One phenylalanine sits among leucines in a loop of our target, a C2 domain-containing protein from Bdelloidea. The rest of the site is quite different: aspartate-rich strands with a lysine among them, and a second, acidic loop. What does such a surface ask of an antibody Fv?

Target sequence: MAGQLSITIVEAKALDDDDVFGGSNDAYVEVYIDDDYKQRTATISNSNNPQWNETFQFRVEPNQNHIHIKIYDDDGAAGRDAVGSAKIDLKPVKATGHFENWVKLPKLFGLGSHGQVYVCMSFQG

Starting design: VH: QITLKESGPTLVKPTQTLTLTCTFSGFSRSINRLIISWIRQPPGKALEWLALIFMGGDKANNPSLKSRLTVTKDTSKNQVVLTMTNMDPVDTATYYCARLDIEAPFDYWGQGTLVTVSS VL: DIQMTQSPSSLSTSVGDRVTITCRASQGIDNKLAWYQQKPGKAPKLLIYEASTLYSGVASRFSGSGSGTDFTFTISSLQPEDVATYFCQQGKSLPLTFGQGTKLEIK

A model of the two together, with the target as the first chain:
């Protein structure tokens, strides 16, 4: 089902002491369905619980069933450092028109800890 | 901007235990995001991953080396230590420590240290 | 364990030529593939990650493509400073594994 997706990147938080968000970050979130068109939030400096509240629009084709988020720590002059990423299944929001929940960032090789990102989506076919 | 440097002996006799230290600096963000890996390269041969450690504590060893490997950390000294038991001439290699990134696997490398195992 | 097989093992060509190196994984690794350049006596240098993303500061003549099991690394116009060994590495699962390398020389 083709349609218009609205995704709001609300905030992030740490899960525990070993969480990637355990220290202060200058964090931003990159959002995309495919590599050709990526959008990003502003950077929130020195925060363990950044609150972006930024909304992005995407055209979703019928064969596109995932949206990606990647969190970076912006080091300024030296560039960026990846903090975590998630691949969000669009089937729930395509079916009900709405999705709102914490999305856990997967552990690397089943090791370590990653934070969570609160995401709101709406879909209109 | 992170720098890594390997240190330890360059000559080891067969059956001895090798201890190598990776000292890192210039990592300006949460230490829990730092993942350090040991990788070796025999002369003229492919790289072989040995072990990794998250500075939060989780770790993994290459199962092909069984229990020969121990990797530990000392956060107060900015160090990761590799111990490898029962060294053999086939273990002669340049040993690197490298930073593992979740997106760009080994984006920062130490210069490497050649360890020769010979009687 | 996921084996990484590169082709060719060595290559000799001219400045300005297009260079293509392939890497095949023994099982699917999605896009979790990196390409490195290594010069004699030096540590490897990351060029490409996630199969096709150019690492910061790397010249635009380097590129990568592929997903799943078959991957390609390309130098669009070979330069003298590109003489090195190139190798791939899968980042999908432990143990992390590397290709055996491709030695690139200039005629």

All the structures and outcomes here come from computation rather than measurement, and real binding may differ. Binder residues are labelled heavy or light, and numbering is sequential along each chain. Each candidate is built on the working design, the best so far, and compared with it.

## Candidate 1: Two serines

Heavy N32 in CDR-H1 grazes target D19, while heavy G56 in CDR-H2 has no consistent partner. Hypothetically, would heavy N32→S/G56→S make binding worse or better?

Result: Worse, by prediction, and the starting design stays. The variant cannot be placed reliably, and the sparse original contacts do not explain the loss.

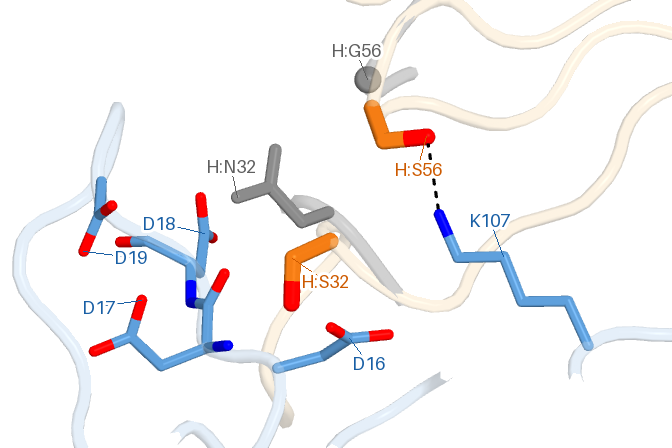
Heavy N32→S/G56→S near target D16 to D19 and K107, with old side chains in gray, new ones in orange and target residues in blue. Here and below, any dashes link polar atoms that lie close in one sampled model; the discussion ignores those that don't recur across predictions.

## Candidate 2: A histidine and a leucine

Heavy S30 in CDR-H1 brushes target G22 and G23. Heavy I102 in CDR-H3 rests against target A82, V83, G84 and L108. Might heavy S30→H/I102→L be expected to bind more poorly?

Result: No; binding should be similar, and neither mutation is kept. The histidine lies against target G23, S24 and N25, hydrogen bonding to N25 and the S24 backbone. However, the leucine loses target V83, and heavy R29 shifts its packing from target D73 to D26. Gains and losses may cancel.

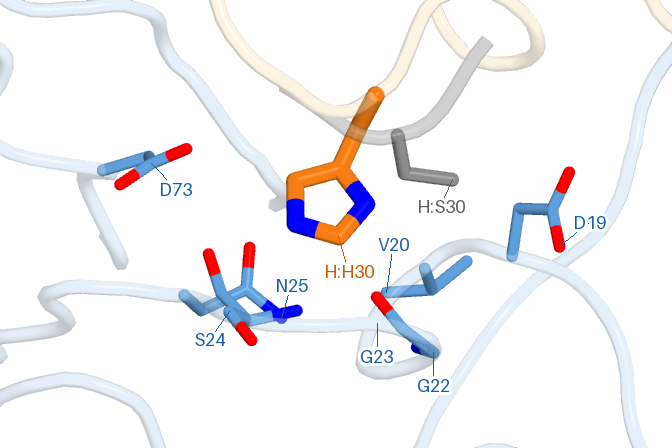
Heavy S30→H beside the target stretch that includes G23, S24 and N25.

## Candidate 3: Arginine to methionine

Heavy R33 in CDR-H1 forms a salt bridge with target D73, hydrogen bonds to target N25 and leans on target V20 and V83. Does heavy R33→M compromise binding?

Result: Yes, predicted binding is compromised, and no dependable pose emerges. Methionine offers a long nonpolar side chain but lacks arginine's charged, hydrogen-bonding tip, which is probably what this acidic spot needs.

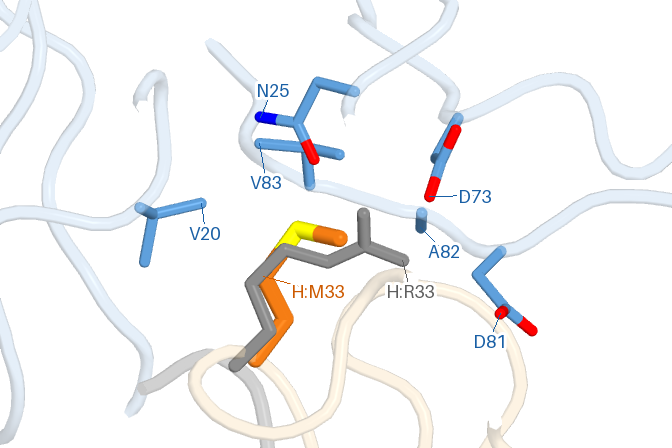
Heavy R33→M with target V20, N25, D73 and D81 to V83.

## Candidate 4: Two small polar residues

Heavy R29 in CDR-H1 makes salt bridges to target D26 and D75. Light L94 in CDR-L3 sits against target F109, our loop phenylalanine. Is heavy R29→S/light L94→N deleterious to binding?

Result: Yes, it is predicted to be deleterious, and the bound arrangement is uncertain. One mutation removes a complementary charge and the other a nonpolar partner for the ring. Either or both could be responsible.

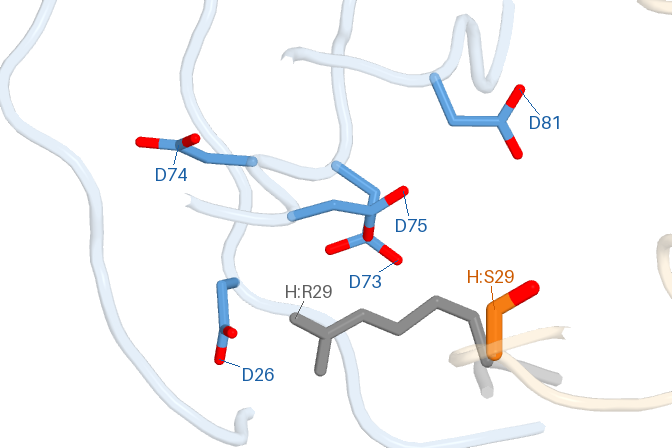
Heavy R29→S, laid onto the working design's pose, near target D26, D73 and D75.

## Candidate 5: Glutamate to aspartate

Light E50 in CDR-L2 forms a salt bridge with target K70. Will light E50→D let the binder engage the target more strongly?

Result: No, about as strongly in the prediction, so the glutamate stays. Aspartate still makes the salt bridge, suggesting that a shorter reach is tolerated when the charge remains.

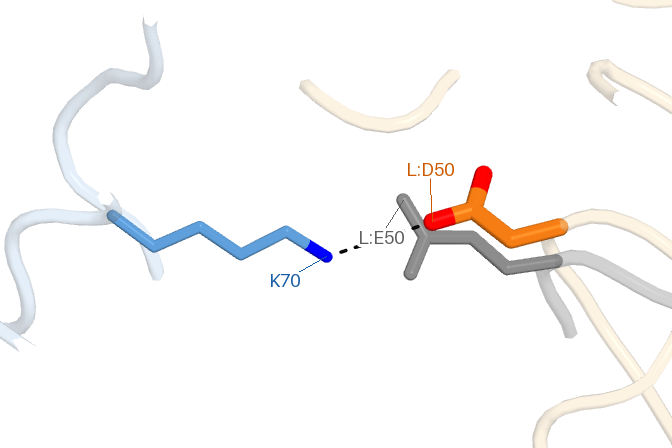
Light E50→D opposite target K70.

## Candidate 6: Leucine to tryptophan

Heavy L100 in CDR-H3 just reaches target L108 and F109. Would heavy L100→W hurt the binder's grip?

Result: Yes, it is expected to weaken binding. There is no trustworthy pose to inspect, but the large ring system may crowd the target loop or disturb CDR-H3. A faint contact need not mean there is room to spare.

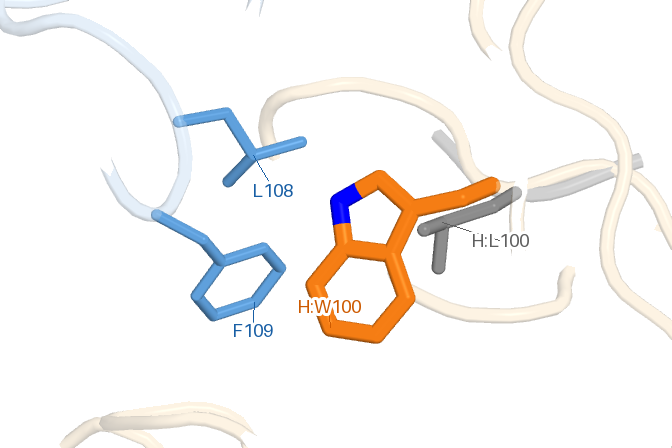
Heavy L100→W beside target L108 and F109.

## Candidate 7: A ring and a methyl group

Heavy A60 in CDR-H2 skims target L111, and light S93 in CDR-L3 skims target F109. Hypothetically, would heavy A60→F/light S93→T make this a worse binder or a better one?

Result: Worse, as computed, with no clear placement on the target. Both mutations add bulk beside the nonpolar loop, so crowding is plausible, but this pair alone cannot tell us where.

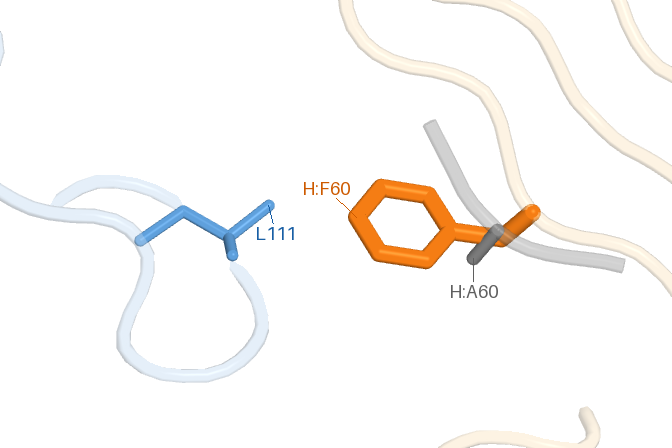
Heavy A60→F next to target L111.

## Candidate 8: Glutamate to tyrosine

Return to light E50 and its salt bridge with target K70. Might light E50→Y be expected to bind more poorly?

Result: Yes, poorer binding is expected, and the pose is unresolved. Compare aspartate, which preserves the bridge. Tyrosine is both uncharged and larger, so the lysine appears to prefer an acid, though size may contribute too.

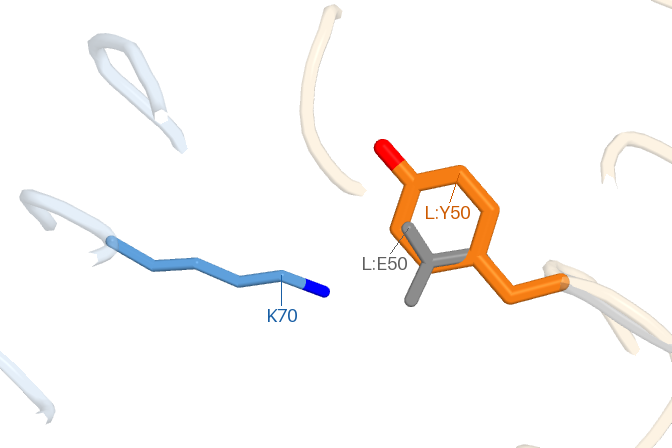
Light E50→Y, overlaid on the working design's pose, with target K70.

## Candidate 9: A lysine and a histidine

In CDR-H1, heavy F27 makes no lasting target contact, whereas heavy R29 pairs with target D26 and D75. Does heavy F27→K/R29→H compromise binding?

Result: Yes, modelled binding is compromised, and the new contacts cannot be read with confidence. Histidine is shorter than arginine and mostly neutral, so the salt bridges probably suffer. Losing the phenylalanine could also unsettle the binder's own loop.

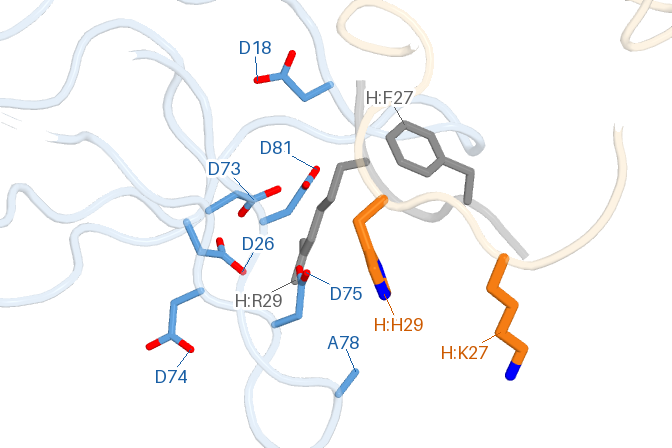
Heavy F27→K/R29→H with target residues including D26, D73, D75 and A78.

## Candidate 10: A leucine and an aspartate

Heavy F54 in CDR-H2 lies across target L108, L111 and G112, while light L94 meets target F109. Is heavy F54→L/light L94→D deleterious?

Result: Yes, and the predicted loss is large, with no convincing pose. Leucine offers less surface than phenylalanine, and aspartate is costly to bury against a ring. Disturbing two contacts with the same loop may explain the severity, though their shares cannot be separated.

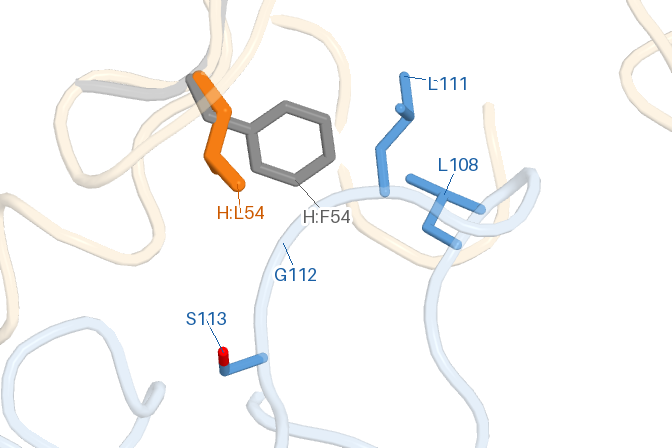
Heavy F54→L, placed on the working design's pose, beside target L108, L111, G112 and S113.

## Candidate 11: Two isoleucines

Heavy I35 in CDR-H1 is in marginal contact with target L108, which heavy I102 covers along with target A82 to G84. Will heavy I35→W/I102→V let the binder engage more strongly?

Result: No, less strongly by prediction, and the geometry is left in doubt. Tryptophan may be too bulky, valine may leave a gap, or both.

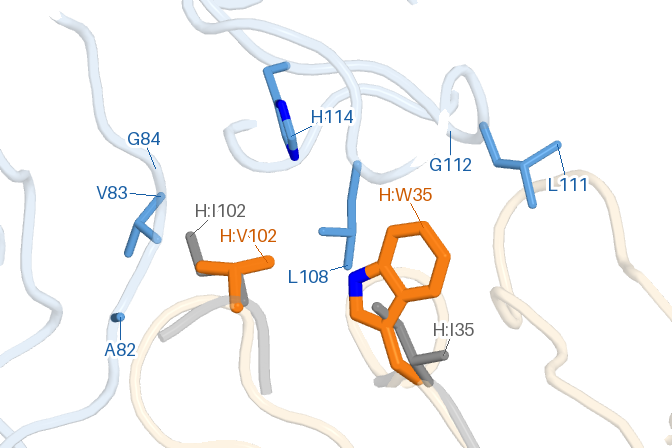
Heavy I35→W/I102→V, laid onto the working design's pose, near target A82 to G84 and L108.

## Candidate 12: Serine to asparagine

Recall that heavy S30 only brushes target G22 and G23. Would heavy S30→N hurt the binder's grip?

Result: No, it is predicted to improve it, and this becomes the working design. Asparagine hydrogen bonds to the backbone of target D19, V20 and G22. Its amide probably suits this loop by reaching farther than serine's hydroxyl. Histidine also makes hydrogen bonds here, but its companion mutation obscures its own effect.

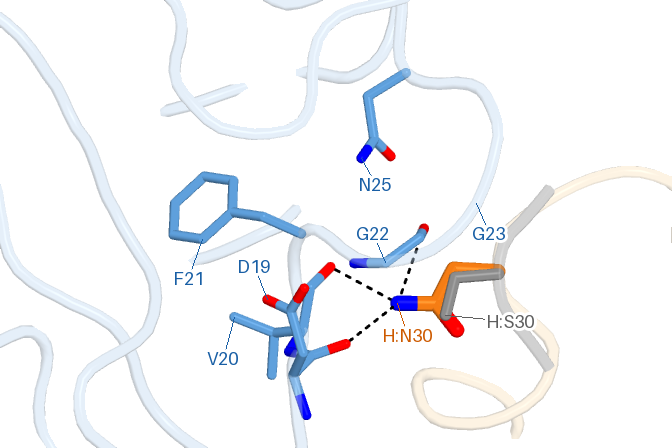
Heavy S30→N alongside target D19 to G23 and N25.

## Candidate 13: A charge reversal and an alanine

Heavy D101 in CDR-H3 lies close to target D81, and light G91 in CDR-L3 grazes target F109. Does heavy D101→K/light G91→A compromise binding?

Result: It doesn't; it strengthens predicted binding, and both mutations join the working design. Lysine replaces a meeting of like charges with a salt bridge to target D81, while alanine still only grazes target F109. Elsewhere, heavy N32 gains a hydrogen bond to the target D17 backbone and contact with D18, heavy A104 meets target F109, and heavy R33 loses its bond to target N25. The charge reversal is a plausible explanation, but neither mutation is tested alone.

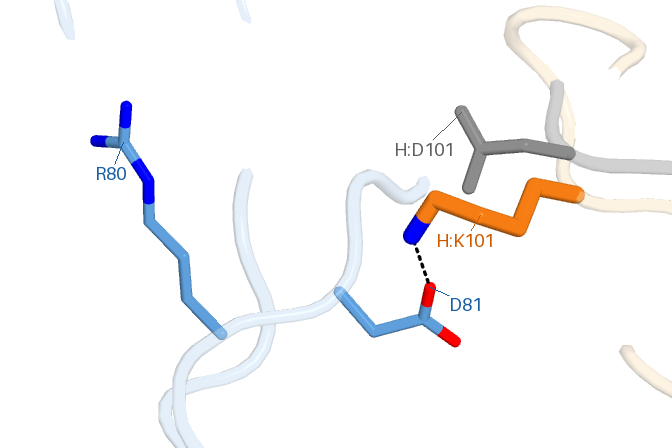
Heavy D101→K near target R80 and D81.

## Candidate 14: Serine to threonine

Light S93 lies at the fringe of target F109. Is light S93→T on its own deleterious?

Result: No, it is computed to be about neutral, and it is not kept. Threonine touches the ring just as faintly. This points toward heavy A60→F as the trouble in candidate 7, although the working design has changed since then.

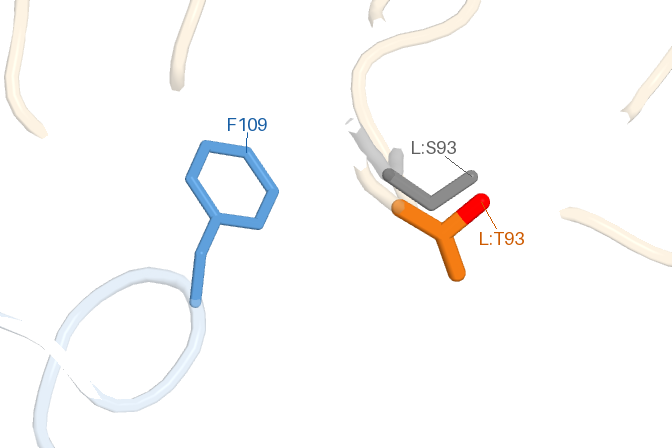
Light S93→T beside target F109.

## What does this target want?

The best design carries heavy S30→N/heavy D101→K/light G91→A. It is predicted to bind far better than the start, with moderate confidence in the modelled interface.

Final design: VH: QITLKESGPTLVKPTQTLTLTCTFSGFSRNINRLIISWIRQPPGKALEWLALIFMGGDKANNPSLKSRLTVTKDTSKNQVVLTMTNMDPVDTATYYCARLKIEAPFDYWGQGTLVTVSS VL: DIQMTQSPSSLSTSVGDRVTITCRASQGIDNKLAWYQQKPGKAPKLLIYEASTLYSGVASRFSGSGSGTDFTFTISSLQPEDVATYFCQQAKSLPLTFGQGTKLEIK

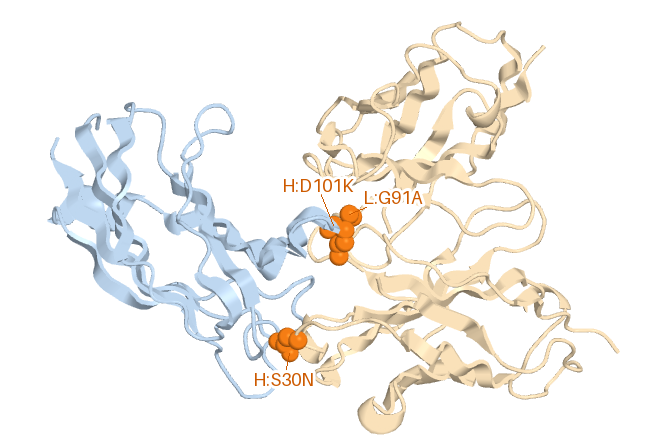
The whole final complex, with the target pale blue, the binder pale orange and the side chains that differ from the start as orange spheres.

The predictions favor matched charges along the strands. Arginines at heavy 29, 33 and 99 and lysine at heavy 101 face target D26, D73, D75 and D81, while acids at heavy 103 and light 50 answer target K70. At the acidic loop, they favor side chains that hydrogen bond to the backbone, as asparagines at heavy 30 and 32 do with target V20 and D17 in the final complex.

Around target L108, F109 and L111, they favor retaining the nonpolar surfaces of heavy F54, light L94 and light L96. The changes to avoid, on these predictions, are removing paired charges, making those nonpolar contacts polar, and putting large aromatic rings at heavy 35, 60 or 100, bearing in mind that several of these warnings rest on mutations made in pairs.